A tryptophan lay among leucines, isoleucines and charged side chains on a helical face of the target, a bacterial bAvd-like domain-containing protein. The binder was a 65-residue minibinder with two helices.

Target sequence: MRSYDTYKRIVDVTIDLPKRWKYGIGLSIEQSILSCLEELVMAKNAPRSLKAAYLIRASSHLEVTTLKMRLLLELKLANETKIFQIQANLEEIGRMLGGWLKSTQSL

Starting binder: DEEEEEEKEYKRMRKENAKKMKKAIKELAKSDEDMDSEDADIIVRFLASINHAAGDLAKEAGAEQ

A model of the two together, with the target as the first chain:
Amino acid sequence: MRSYDTYKRIVDVTIDLPKRWKYGIGLSIEQSILSCLEELVMAKNAPRSLKAAYLIRASSHLEVTTLKMRLLLELKLANETKIFQIQANLEEIGRMLGGWLKSTQSL
Amino acid sequence: DEEEEEEKEYKRMRKENAKKMKKAIKELAKSDEDMDSEDADIIVRFLASINHAAGDLAKEAGAEQ
């Protein structure tokens, strides 16, 4: 089974947006998923007592990314099937972050 | 002309984002003997979900290669 590549799927959608949307919300979506990943790097490197803060920030960026994908759907700017696939992947990532967060807080 | 400048800026920002993404993925993938096994498993699963992102962005930028 091939690995899911959520970031590539996002870029496949945003690169095809009309110009007026590509430079705004399209780029913003790419940046918010990058921010999520950067917070995860911080969480990995942080002492256990501080990991939760970075994980909460990562989850917030992930939720914002999900909302922006929904906006693309509502504005009919991208293929619905591609949006739903990305949202499903983002939900799975969210469950993994929630599990990680719970693990760090059980100590 | 204005449109052409916007496209150049967009490509530059996407290239920078791809570069940052590659760096973050590399950092997450680094082996750390002090790492909790649960954290390591979660990170491995997360990386599997995004493991093509930085390389594919560089390829999609095309003009760089």

The structures and binding effects described here were all computed, and would need experiments to confirm them. At the outset, the binder's first helix ran past the target's Y23, L27, E30, L34 and L37, while its second reached I93 and the tryptophan, W100.

The first step, F46→I with E64→D, gave a better predicted binder than the start. The phenylalanine had rested on the target's L40 and I93, whereas isoleucine met M96 and W100, perhaps a better fit for a compact, branched side chain. Position 64 made no steady contact either way. Both replacements were carried forward.

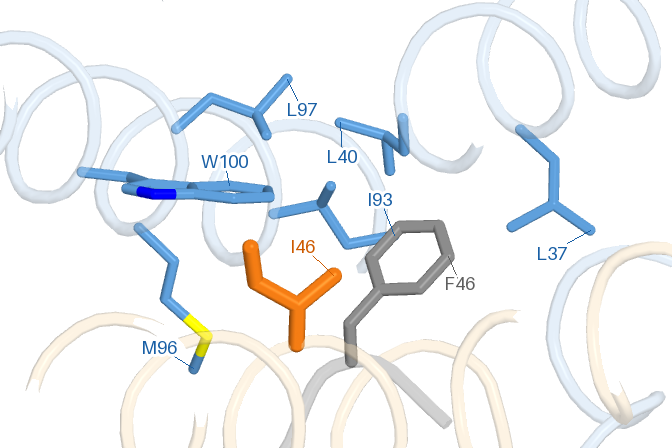
F46→I near the target's L40, I93, M96 and W100, with the old side chain gray, the new one orange and target residues blue. Here and below, any dashes link polar atoms that lie close in one sampled model; some don't hold up in repeat predictions, and the text doesn't count them.

In the model, K22→F, A53→V and A61→D left the binder worse than the best design so far. Position 22 lost the target's Y4, valine reached I86, and the aspartate found no partner. The pose shifted and polar links to the target's S103 and K51 disappeared, so no single replacement could be blamed.

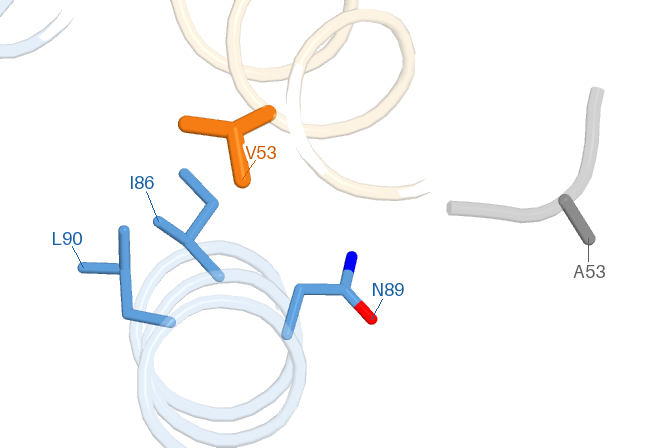
A53→V near the target's I86, N89 and L90, with the old binder laid onto the new pose.

I25→P with A53→E was predicted to be unfavorable. Isoleucine had packed against the target's S3, Y4 and L37; proline only grazed L37, and the glutamate only grazed D5. Proline lacks a backbone amide hydrogen and may have disturbed the first helix, whose E27 lost its hydrogen bond to the target's K44.

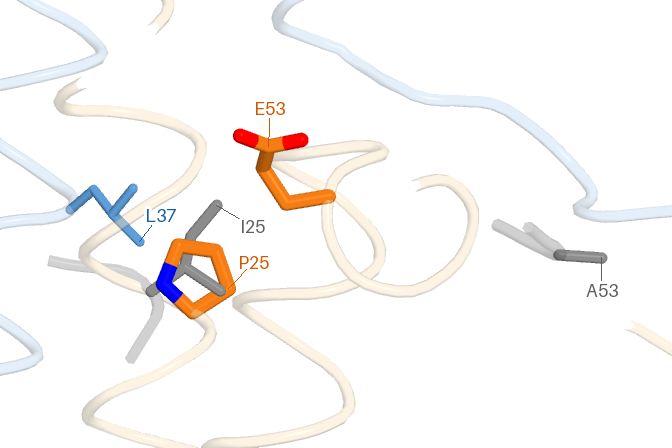
A53→E and I25→P with the target's L37, the old binder laid onto the new pose.

With E6→L and Y10→F, computed binding stayed about level. The pose shifted and position 6 left the target's Y23. Phenylalanine kept the ring contacts with Y23 and L27 but lost K22, suggesting that the tyrosine hydroxyl added little here.

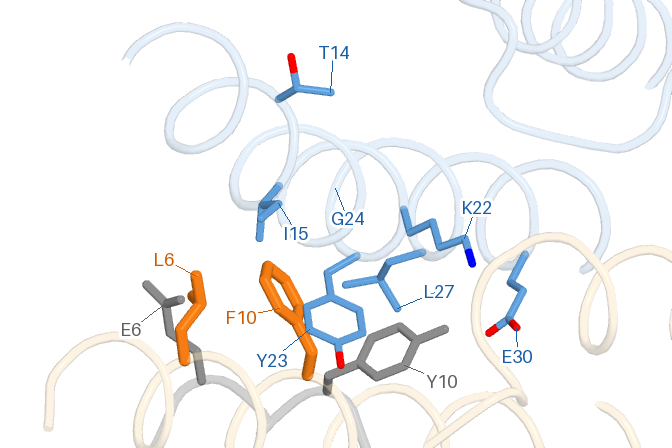
Y10→F and E6→L near the target's K22, Y23 and L27.

Taking on R14→E, H52→Y and E60→D was expected to impair binding. Arginine had formed a salt bridge with the target's E30, and glutamate put a like charge there instead, making repulsion the likeliest explanation. Position 52 also lost the target's D5, while position 60 had no steady contact before or after.

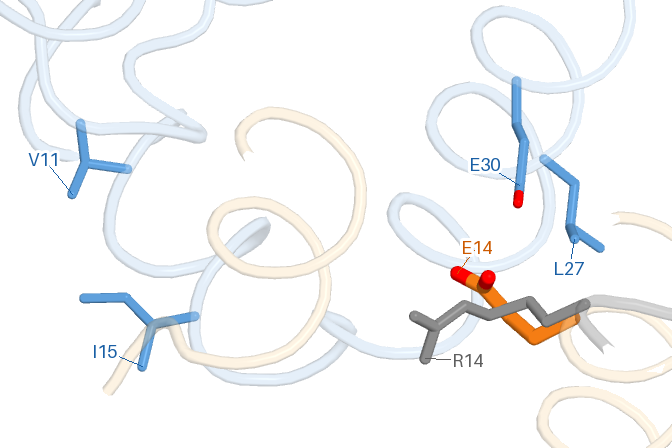
R14→E near the target's L27 and E30.

The variant with N17→R, I25→T and A48→E was a worse predicted binder. Arginine kept the target's L34, added Q31 and formed a salt bridge with E30, and position 48 stayed free. But the smaller, polar threonine barely reached L37, the pose moved, and the binder's M21 lost the target's Y7. Those losses may have outweighed the new charge pair.

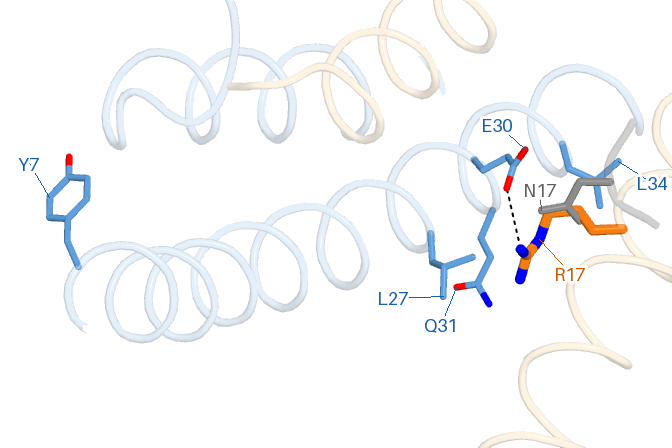
N17→R near the target's E30, Q31 and L34.

Y10→F with N51→R appeared to leave the modelled binding no better or worse. Phenylalanine again held the target's Y23 and L27. Asparagine had only brushed the target's N-terminus, and arginine made no steady contact, so there was probably little to lose.

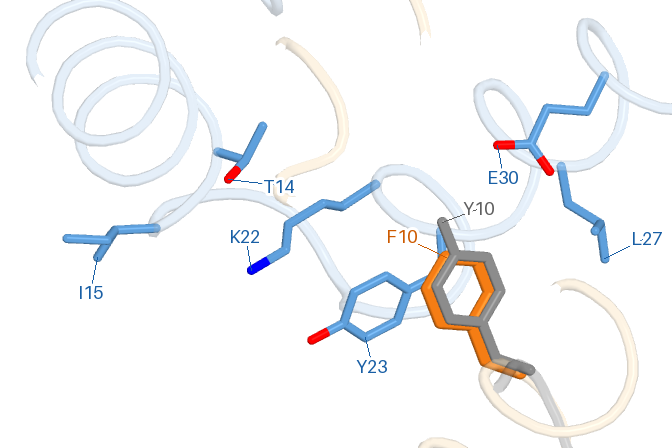
Y10→F near the target's K22, Y23 and L27.

E6→A with K22→E had no appreciable predicted effect. The replacements removed packing against the target's Y23 and Y4 respectively, and both contacts seemed dispensable, even with the charge at binder position 22 reversed.

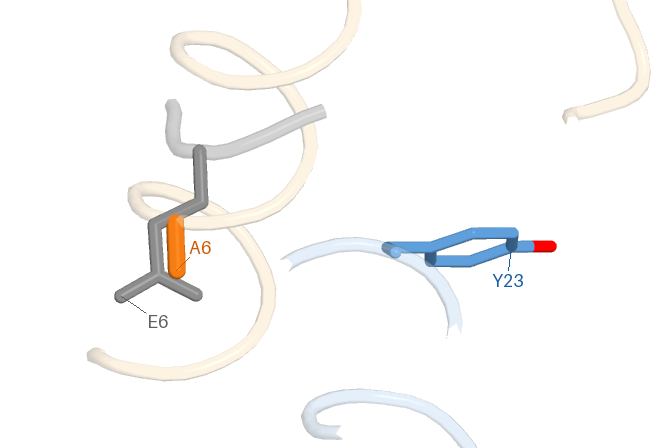
E6→A beside the target's Y23.

For E3→Q with I43→L, computed binding moved neither up nor down. Glutamine gave up a salt bridge to the target's K19, while leucine packed on K44 and W100 as isoleucine had. The pose shifted, trading hydrogen bonds to the target's Y23 for added packing around M96 and W100.

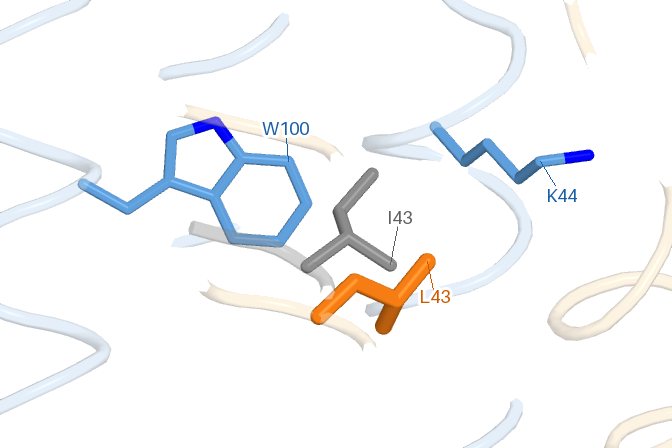
I43→L near the target's K44 and W100.

With M35→Q and N51→H, binding was expected to be preserved. The loop methionine had leaned on the target's K44, which glutamine scarcely reached, and histidine skimmed the target's N-terminus much as asparagine had. Neither position seemed to bear much load.

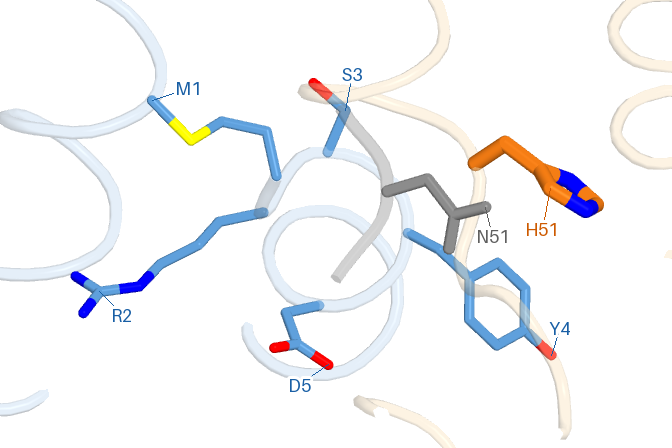
N51→H near the target's M1, S3 and D5.

The Y10→Q and E60→F variant was predicted to bind about as well as the best design so far. Glutamine kept the target's K22 but lost Y23 and L27, and phenylalanine found no steady partner. The contacts did not explain why losing the ring at position 10 cost so little.

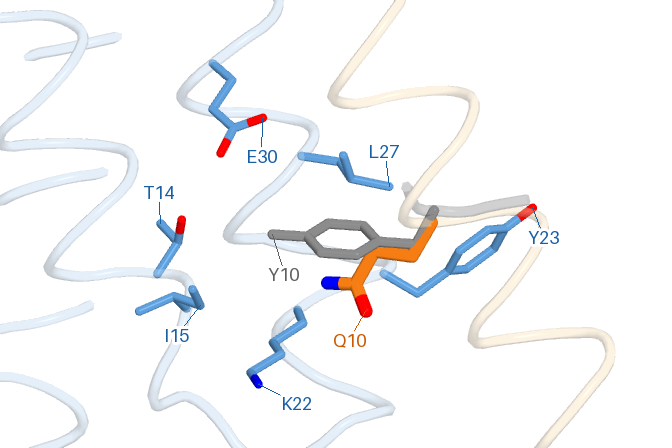
Y10→Q near the target's K22, Y23 and L27.

I25→L with N51→R left modelled binding essentially unchanged, although the pose shifted. Leucine lost the target's S3 and Y4 but, unlike proline or threonine, stayed packed on L37, suggesting that this was the contact that mattered. Arginine again made no steady contact.

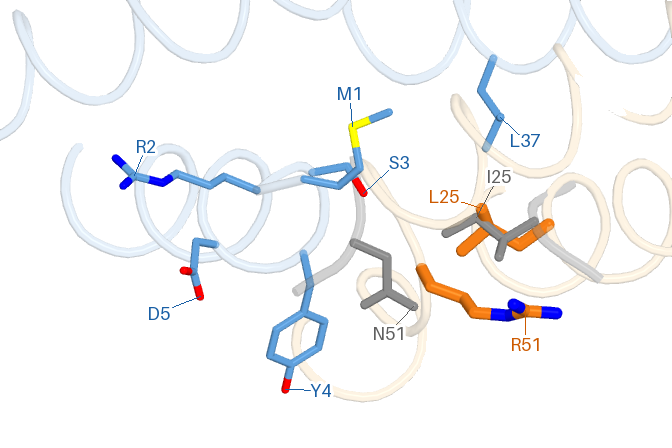
I25→L and N51→R near the target's L37 and N-terminal residues M1 to D5.

Together, E6→K, E7→K and A61→L were predicted to be favorable. The lysines gave up the glutamates' contacts with the target's Y23, and one approached the like charge of R20. Leucine, however, reached the target's K22 and G26, where alanine had made no steady contact; a glycine leaves room for a larger neighbor. In the shifted pose the binder's I46 also gained the target's L97. Added packing plausibly explained the gain, though no replacement was tested alone. All three were kept.

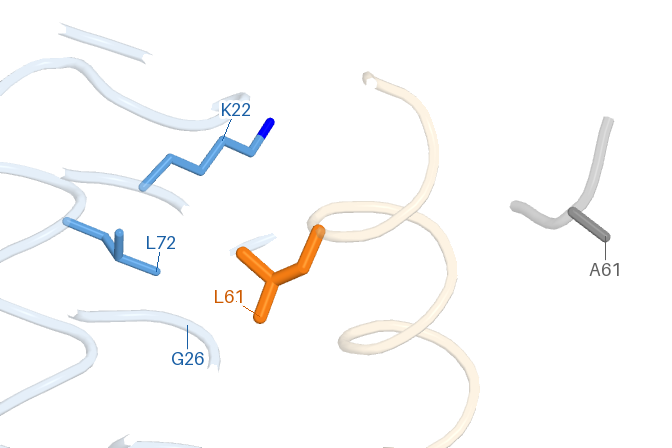
A61→L near the target's K22, G26 and L72, with the old binder laid onto the new pose.

With R14→H and D56→L, computed binding rose by a large margin. Histidine exchanged the salt bridge to the target's E30 for a hydrogen bond, and the binder's Y10 now bonded to E30 too. Leucine covered the target's Q85 as well as I86, a nonpolar surface that probably suited it better than aspartate. The credit could not be divided, and the pair entered the best design so far.

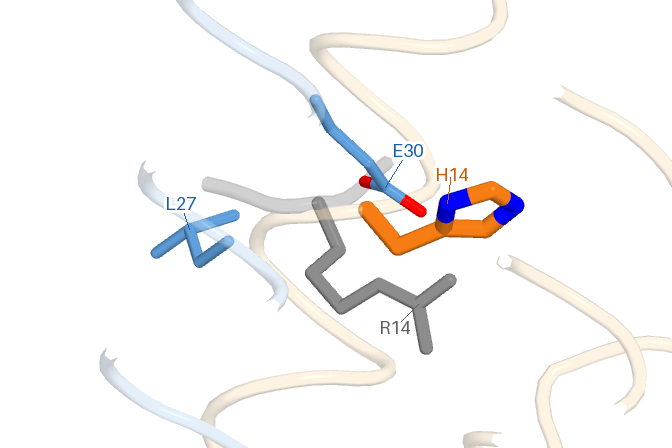
R14→H near the target's L27 and E30.

Adding N17→L and M35→L was expected to enhance binding. Asparagine had been only loosely against this stretch of the target, whereas leucine packed on L34 and the stems of E30 and Q31, plausibly burying more nonpolar surface. Position 35 stayed on the target's K44, and the binder's I50 gained I33. Both replacements were retained.

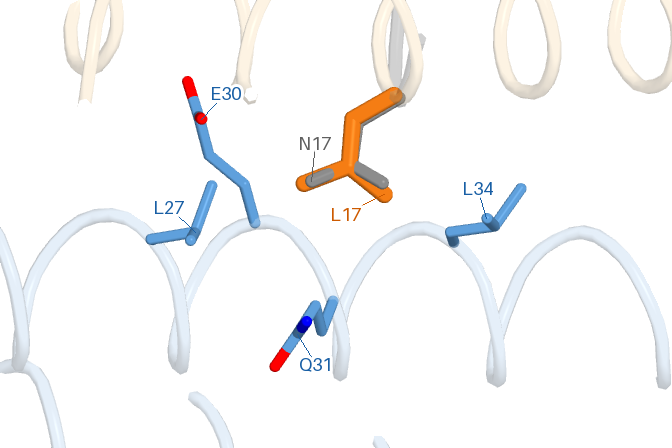
N17→L near the target's E30, Q31 and L34.

L17→N with A53→V made a worse predicted binder. Asparagine hydrogen-bonded to the target's E30 but let go of Q31 and L34. Valine added the target's L90 to alanine's contact with N89, while the binder's I50 lost I33. The result fitted a preference for leucine at 17, but every enlargement of A53 had also come in a poorer variant, so either could have contributed.

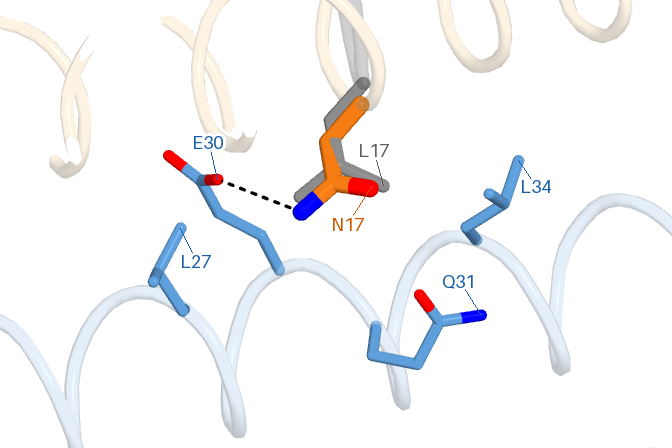
L17→N near the target's E30, Q31 and L34.

In the model, I42→T with S49→L made no real difference to binding. Threonine stayed on the target's W100. Serine had packed on I93, and leucine added N89, E92 and M96, including a backbone hydrogen bond to N89. Elsewhere the binder's I50 and L57 lost the target's I33 and E30 respectively, which may have cancelled the gain.

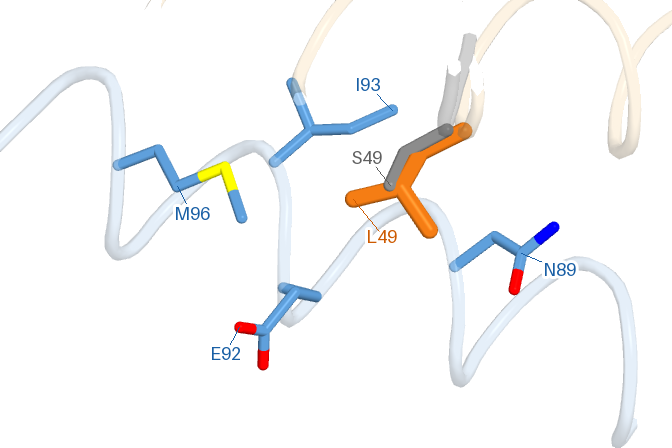
S49→L near the target's N89, E92, I93 and M96.

The best design overall came from the step that introduced N17→L and M35→L, and also carried E6→K, E7→K, R14→H, F46→I, D56→L, A61→L and E64→D. It was predicted to bind far better than the start, with a confidently modelled interface.

Final binder: DEEEEKKKEYKRMHKELAKKMKKAIKELAKSDEDLDSEDADIIVRILASINHAAGLLAKELGADQ

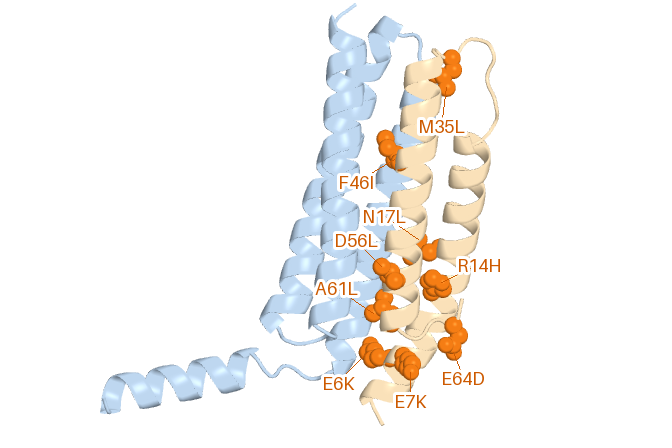
The whole final complex, with the target pale blue, the binder pale orange and side chains that differ from the start as orange spheres.

The predictions favored broad nonpolar packing from both helices. On the first, binder L17, M21, I25 and L28 covered the target from L34 through L37 to V41, with isoleucine or leucine acceptable at 25. On the second, binder I42, I43 and I46 gathered around the target's W100, I50 met I33 and I93, L56 and L57 met I86, and L61 lay over G26. The main polar partner was the target's E30, which in the best design took hydrogen bonds from binder H14 and Y10. Binder positions 6, 35 and 51 tolerated varied side chains.

With the caution that replacements always came in groups, the predictions argued against an acid at binder position 14, proline or threonine at 25, a polar side chain in place of L17, and enlarging A53. They favored aliphatic side chains fitted to the target's nonpolar patches, with hydrogen-bond donors facing its E30.